# Side-chain preferences at a minibinder interface with a DUF4926 protein

An isoleucine in a loop near the C-terminus of the target, a DUF4926 domain-containing protein from Bacteroidota, is a meeting point for both helices of a 63-residue minibinder. From there the site runs across a largely nonpolar surface of helix and strands to a further group of loops. Nothing here has been assayed: the structures and all effects on binding are computed predictions.

Target sequence: MITSIDFQNLTEDLKSYVLLNNGQHVAERGYGIYSIQLYAVYGFFVEVYYLPGSDEIDQIVAVNSSEVLELYLDSIDITDAYI

Starting binder sequence: MKLSEEEVREKAREIMRDLLEAYMEVFEEVERKGLPPEVNWEKGEKLTKAKDEAVRELKKEAQ

Here is the predicted structure of the unmutated complex.
Amino acid sequence: MITSIDFQNLTEDLKSYVLLNNGQHVAERGYGIYSIQLYAVYGFFVEVYYLPGSDEIDQIVAVNSSEVLELYLDSIDITDAYI
Amino acid sequence: MKLSEEEVREKAREIMRDLLEAYMEVFEEVERKGLPPEVNWEKGEKLTKAKDEAVRELKKEAQ
Repeated sequence: MITSIDFQNLTEDLKSYVLLNNGQHVAERGYGIYSIQLYAVYGFFVEVYYLPGSDEIDQIVAVNSSEVLELYLDSIDITDAYI
Repeated sequence: MKLSEEEVREKAREIMRDLLEAYMEVFEEVERKGLPPEVNWEKGEKLTKAKDEAVRELKKEAQ
């Protein structure tokens, strides 16, 4: 089992490989121009930053659980509940 | 009886908080027991299904 620190030290290609094989999508959020996808992998959360209008990944970073609780509470889209 | 937009938003926050805390419990269990990464995948799929069902029910109550 690798740590979030060990994960963060992987190359981008290896990070992508780990997410493809071990990641579970959890949530998403916007930040500035980015679309950010939250994954759970091993024993920690990981954020993937996608550039707007692109399938290309800008960065992949491990994120601590307390930050995730602050960033994603409002991430469920309810706009279609009242259209 | 319709829920207000504010009530729907607060309930959605509760659903998301419950999901994230459940993942944190899975992380702690996996680390403590040294379980393989596949366990996170299996448990996560069940958690996501439960969250999706809760969101669907919430949206039905909002309408």

That isoleucine is target Ile76. Binder helix 1 makes most of the contacts, from target Tyr82 past Leu73 to Phe45, while helix 2 reaches target Asn22 and Tyr42 at one end and Asp80 at the other. Each round is compared with the parent, the best design up to that point.

## The edge of the target helix and the Tyr42 region

Round 1 tests Arg17Gln/Lys51Ser. In the parent, Arg17 of helix 1 rests against target Leu73, and Lys51 of helix 2 grazes target Ile76. Predicted binding is about the same, and the parent is kept. Gln17 still meets Leu73, Ser51 has no lasting contact, and binder Met16 adds target Ala27 and Tyr72. Neither positive charge appears essential.

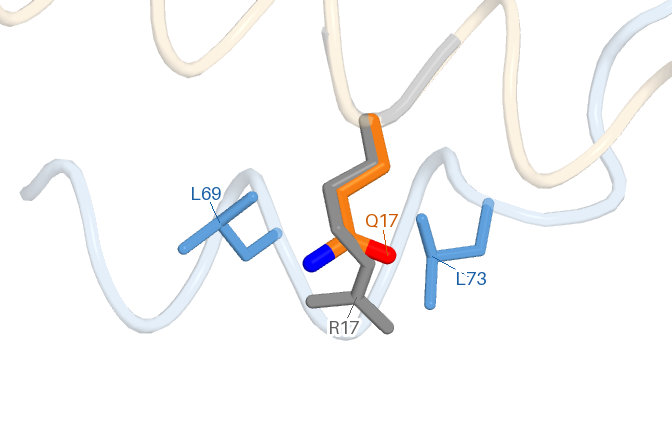
Arg17Gln near target Leu69 and Leu73, with the old side chain in gray, the new one in orange and target residues in blue. The close-ups each come from a single predicted structure, whose polar contacts are dashed; the description keeps to bonds found in a majority of the models.

Round 2 makes Asn40Leu in helix 2, where the asparagine lies against target Tyr42 and hydrogen-bonds to its backbone. The variant is a better predicted binder and becomes the parent. Leu40 gives up the hydrogen bond but contacts target Ala40 and Val41 as well as Tyr42. Covering this nonpolar strand end is probably worth more than a polar bond that competes with water.

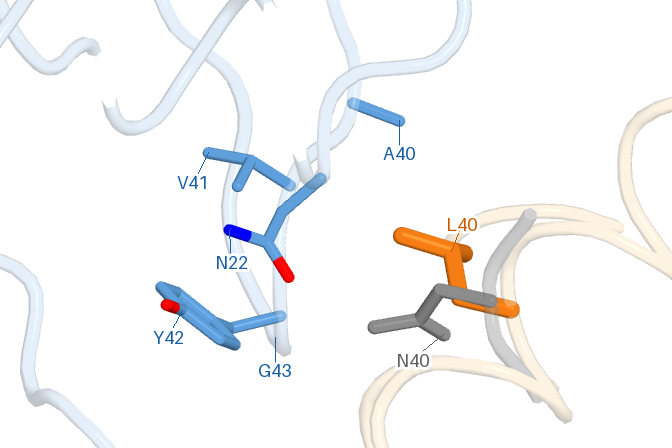
Asn40Leu among target Asn22, Ala40, Val41, Tyr42 and Gly43.

Round 3 introduces Ala22Gly/Glu45Gln. Binder Ala22, in helix 1, has no persistent target contact, and Glu45, in helix 2, only brushes target Gln24. The modelled interaction gets stronger, and both substitutions are carried forward. Gly22 remains out of contact, whereas Gln45 hydrogen-bonds to Gln24 through both side chain and backbone. The backbone of binder Leu40 also bonds to Gln24, and binder Leu19 meets target Val26. A neutral amide, able to donate and accept hydrogen bonds, may suit Gln24 better than a carboxylate, but the two substitutions cannot be credited separately.

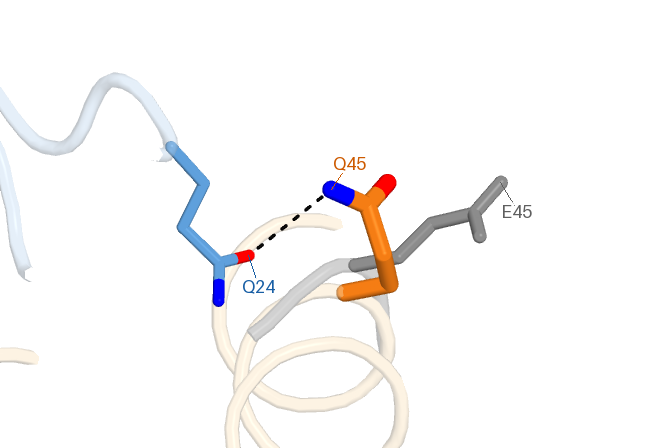
Glu45Gln beside target Gln24.

In round 4, Pro37Glu replaces a proline early in helix 2 that just reaches target Asn22. Modelled binding hardly moves, so the proline stays. Glu37 makes only glancing contact with target Asn22 and Tyr42, suggesting that this position is too peripheral for the added charge to matter.

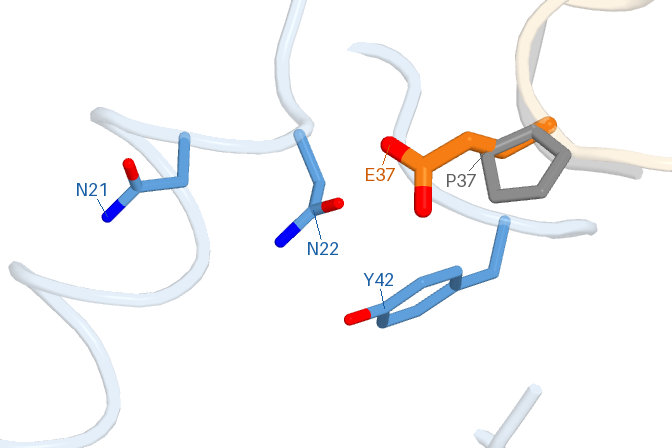
Pro37Glu near target Asn21, Asn22 and Tyr42.

## The target's C-terminal loop

Round 5 applies Ile15Ala/Glu21Gln to helix 1. Ile15 sits against target Ile76, and Glu21 lightly touches target Leu69. The variant is about as good a predicted binder as the parent, which is retained. Ala15 scarcely reaches Ile76, and Gln21 stays at the fringe of Leu69. Binder Lys51 now leans on Ile76, which may offset the shorter side chain at position 15.

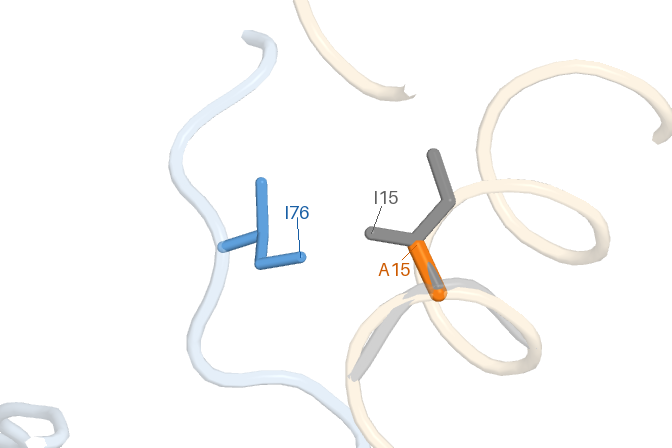
Ile15Ala next to target Ile76.

Round 6 reverses a charge with Glu5Arg, near the start of helix 1. Glu5 contacts target Tyr82 and bonds to it through the binder backbone. The modelled interaction is essentially unchanged, and the substitution is set aside. Arg5 keeps both contacts, and binder Arg9 gains a salt bridge to target Asp74. The tolerance plausibly arises because neither contact with Tyr82 requires a particular charge.

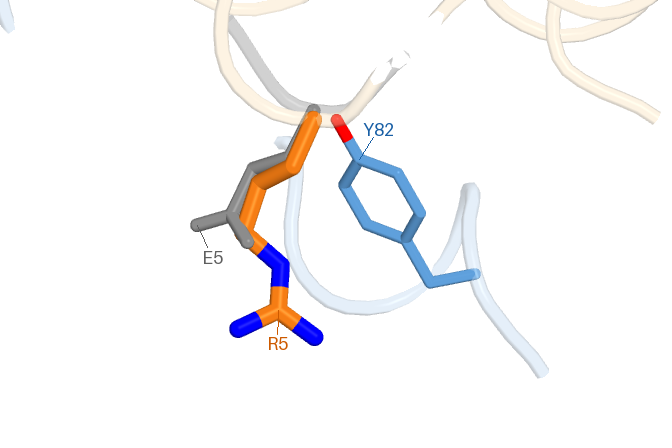
Glu5Arg beside target Tyr82.

Round 7 enlarges two helix 1 residues with Val8Tyr/Ala12Val. Val8 contacts target Ile78 and Tyr82, and Ala12 faces target Ile76. The pair is predicted to impair binding and is dropped. Both new residues keep those partners, and Tyr8 adds target Ala81. However, binder Ile15 leaves Ile76, and binder Lys59 loses its hydrogen bond to the target Asp77 backbone and its packing against Asp80. The extra bulk may displace the loop, although either substitution could be responsible.

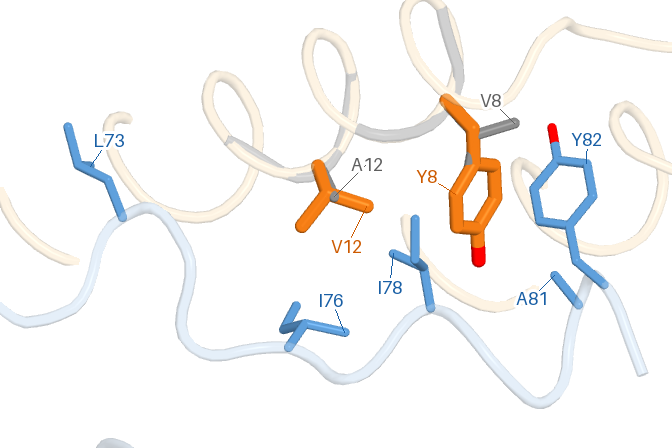
Val8Tyr/Ala12Val with target Leu73, Ile76, Ile78, Ala81 and Tyr82.

## The strand surface and its rim

Round 8 removes a side chain with Val30Gly, late in helix 1, where the valine touches target Met1. Predicted binding stays level, and the parent keeps Val30. Gly30 has no stable contact, but binder Leu40 takes up Met1. Backbone hydrogen bonds to target Gln24 are lost from binder Leu40 and Gln45 and gained from Trp41. The valine's contribution seems small or easily replaced.

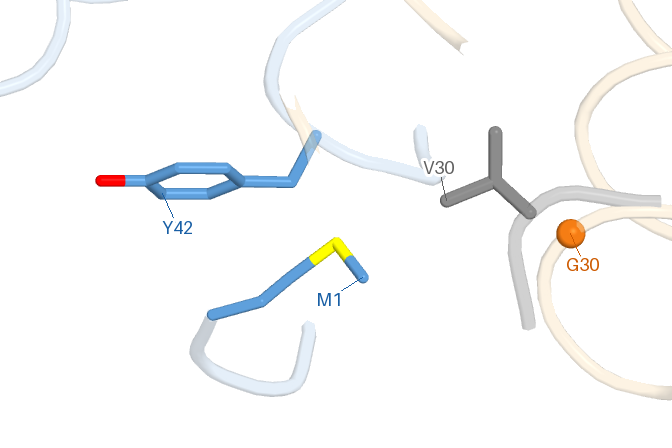
Val30Gly near target Met1 and Tyr42.

Round 9 makes Phe27Ala in helix 1, whose ring covers target Ala40, Gly43, Phe44 and Phe45. The result is a poorer predicted binder and is not kept. Ala27 reaches only Gly43, and the hydrogen bonds from binder Leu40 and Gln45 to target Gln24 disappear. A methyl group is probably too small to cover this nonpolar patch, and the effect appears to spread to helix 2.

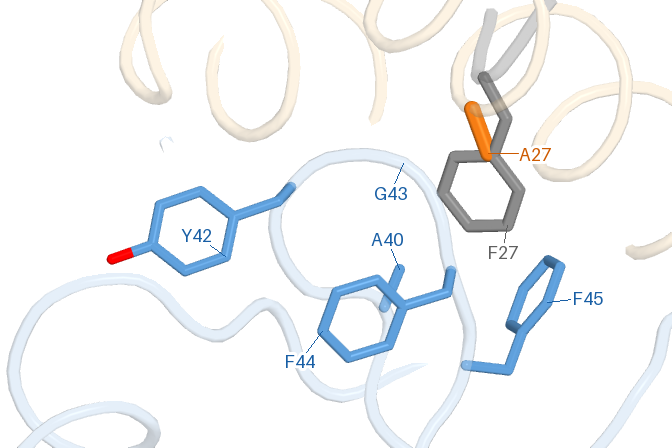
Phe27Ala against target Ala40, Tyr42, Gly43, Phe44 and Phe45.

Round 10 tests Phe27Leu, replacing the same ring on the same patch. This substitution is predicted to improve binding and enters the parent. Leu27 retains all the phenylalanine's partners. Binder Val30 gains contact with target Tyr42, binder Glu31 with target Gly43, and binder Pro37 with target Asn22. In exchange, binder Leu19 draws back from target Val26, and Leu40 loses Tyr42 and its backbone bond to Gln24. Leucine may be large enough to cover the patch while letting the end of helix 1 settle closer.

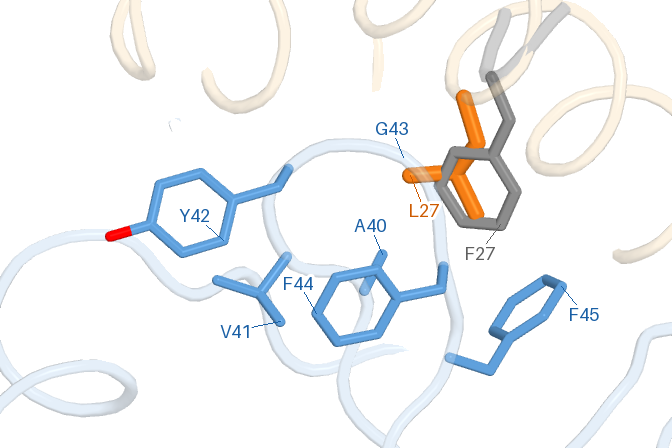
Phe27Leu with the target segment from Ala40 to Phe45.

In round 11, Leu19Asp changes a helix 1 residue that now only skims target Val26. The modelled interaction gets weaker, so Leu19 remains. Asp19 has the same marginal contact, while binder Glu31, Leu40 and Trp41 lose their packing on target Gly43, Gln24 and Asn22, respectively. The direct contact does not explain the result. Possible causes are aspartate's low helix propensity and the cost of a charge in nonpolar surroundings.

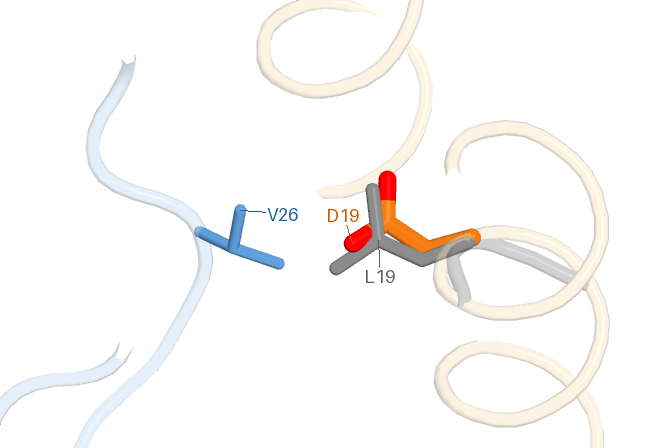
Leu19Asp near target Val26.

## Around target Ala81 and Asp74

Round 12 places Ala62Leu at the end of helix 2, where the alanine grazes target Ala81. The variant is a poorer predicted binder, and the parent stands. Leu62 makes fuller contact with Ala81, but at the far end of the site binder Tyr23 loses a hydrogen bond to target Gln24, Leu40 leaves that residue too, and Glu31 leaves target Gly43. Bulk at one end may tilt the binder away at the other.

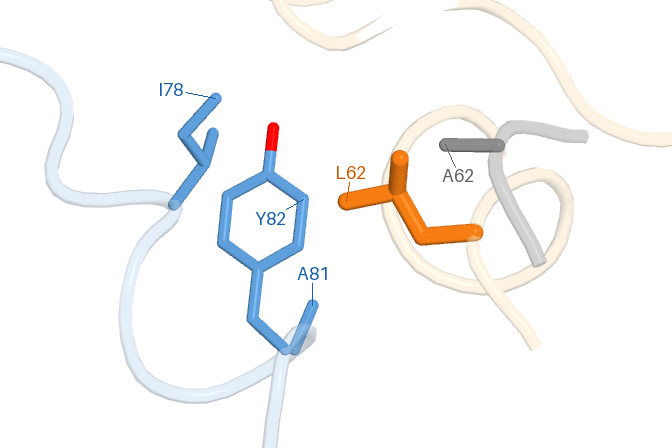
Ala62Leu beside target Ile78, Ala81 and Tyr82.

Round 13 examines Arg13Phe in helix 1. Arg13 lies along target Leu73 and Asp74 and forms a salt bridge with the latter. The substitution is predicted to impair binding and is discarded. Phe13 touches both residues but cannot pair with the carboxylate, and distant contacts with target Gln24, Tyr42 and Gly43 are lost. Arginine probably fits because it offers an aliphatic stem to the leucine and a positive tip to the aspartate.

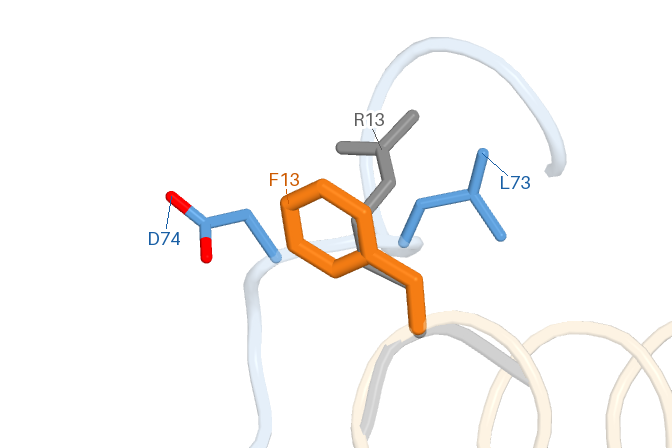
Arg13Phe against target Leu73 and Asp74.

## The two ends of the interface

Round 14 makes Trp41Arg in helix 2. The tryptophan rests on target Asn22 and hydrogen-bonds to the backbone of target Gly23. Little changes in predicted binding, and Trp41 is retained. Arg41 bonds to the backbone of target Asn21 instead, so this polar loop seems to accept another hydrogen-bond donor without needing an aromatic ring.

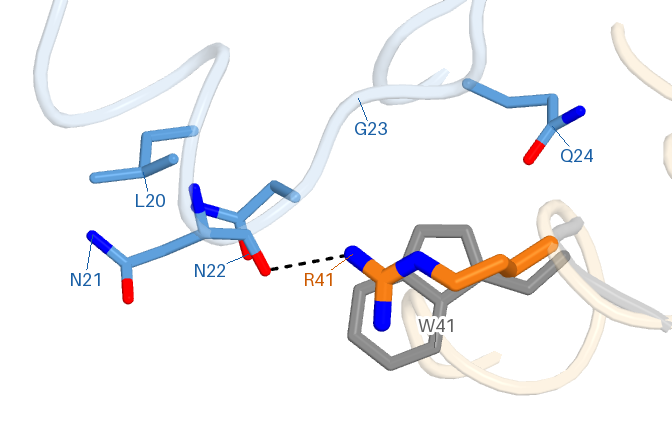
Trp41Arg along the target segment from Leu20 to Gln24.

Round 15 tests Val30Phe, at a valine that contacts target Tyr42 in the current parent. The modelled interaction gets much weaker, and the substitution is rejected. Phe30 reaches target Met1 as well as Tyr42, and binder Glu31 shifts from target Gly43 to Met1. Target Gln24 gains a hydrogen bond from binder Gln45 but loses its bond to Tyr23 and its packing with Leu40. Since glycine is tolerated here in an earlier parent, the likely problem is a ring too large for the rim.

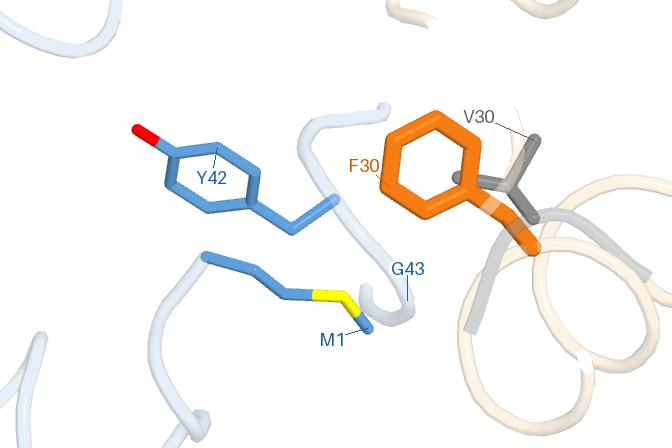
Val30Phe among target Met1, Tyr42 and Gly43.

Round 16 introduces Glu5Met at the opposite end, where Glu5 lies against target Tyr82. Variant and parent are comparable predicted binders, so the glutamate stays. Met5 keeps the contact, and binder Tyr23 loses its hydrogen bond to target Gln24 without evident cost. Acidic, basic and nonpolar residues all fare alike here, which suggests that Tyr82 makes few chemical demands on this position.

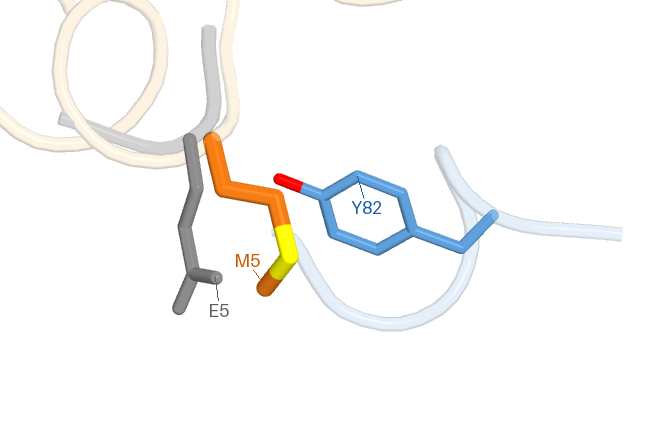
Glu5Met next to target Tyr82.

In round 17, Leu40Tyr replaces the helix 2 leucine that contacts target Gln24, Ala40 and Val41. The variant is a far poorer predicted binder, and Leu40 is kept. Tyr40 leaves those partners, lies against target Tyr42 and hydrogen-bonds to the backbones of Asn22 and Tyr42. Binder Glu31 and Pro37 also lose their packing. As with asparagine, bonds to the target backbone seem a poor substitute for nonpolar contact with the strand, and the ring may add crowding.

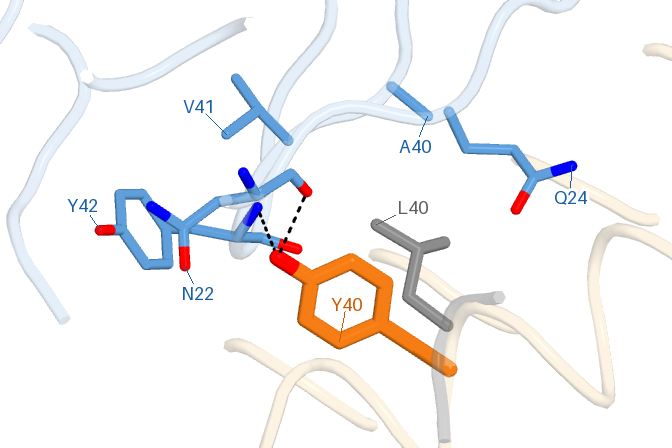
Leu40Tyr with target Asn22, Gln24, Ala40, Val41 and Tyr42.

Round 18 makes Gln45Leu in helix 2, where the glutamine now only brushes target Gln24. The modelled interaction is about as strong as before, and the parent is unchanged. Leu45 is equally marginal. The hydrogen bonds Gln45 makes in round 3 are already absent from this parent, so there is presumably little to lose.

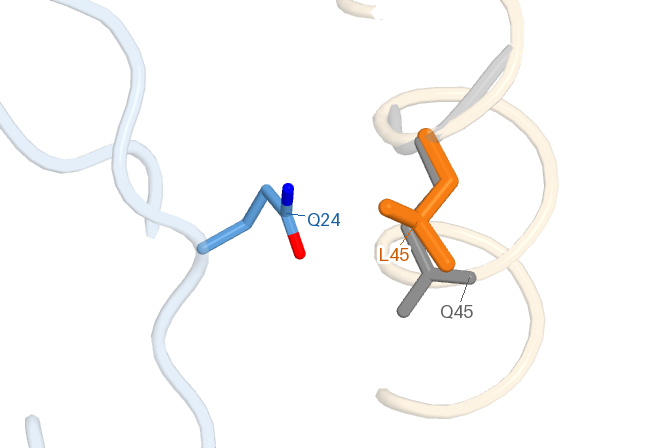
Gln45Leu beside target Gln24.

## The whole interface

The best design comes from round 10 and carries Ala22Gly/Phe27Leu/Asn40Leu/Glu45Gln. It is a far better predicted binder than the starting design, and its interface is modelled with confidence.

Final binder sequence: MKLSEEEVREKAREIMRDLLEGYMEVLEEVERKGLPPEVLWEKGQKLTKAKDEAVRELKKEAQ

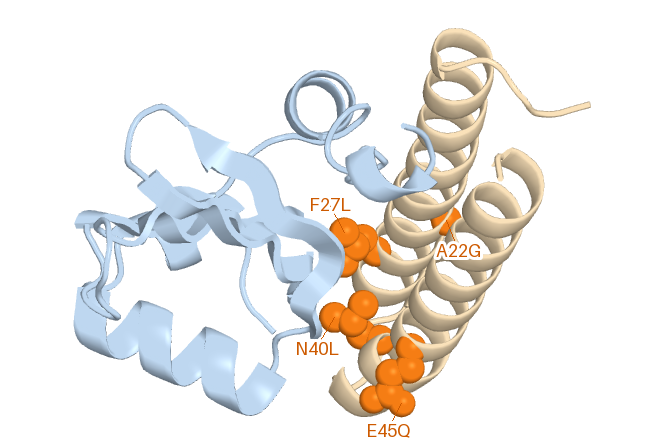
The final complex, with the target in pale blue, the binder in pale orange and side chains that differ from the start as orange spheres.

The predictions favor medium-sized aliphatic side chains over the target strands. Leucine is preferred to phenylalanine and alanine at binder position 27, and to asparagine and tyrosine at position 40. Binder Met16, Leu20, Tyr23, Met24 and Val55 extend the largely nonpolar contact from target Val26 and Phe45 to Ile76, although none is varied here. Position 13 favors arginine, which pairs with target Asp74, over phenylalanine, and binder Lys59 makes a similar, untested salt bridge with target Asp80.

Binder positions 5, 37, 41 and 45 each tolerate quite different chemistry, while the predicted benefit of Gly22 and Gln45 is shown only for the pair. The predictions disfavor aspartate at position 19 and added bulk at position 30, at position 62, or at positions 8 and 12 together. In each of those bulkier variants, a local gain in contact comes with losses elsewhere, so the models favor side chains that fit the available space and leave both ends of the binder seated.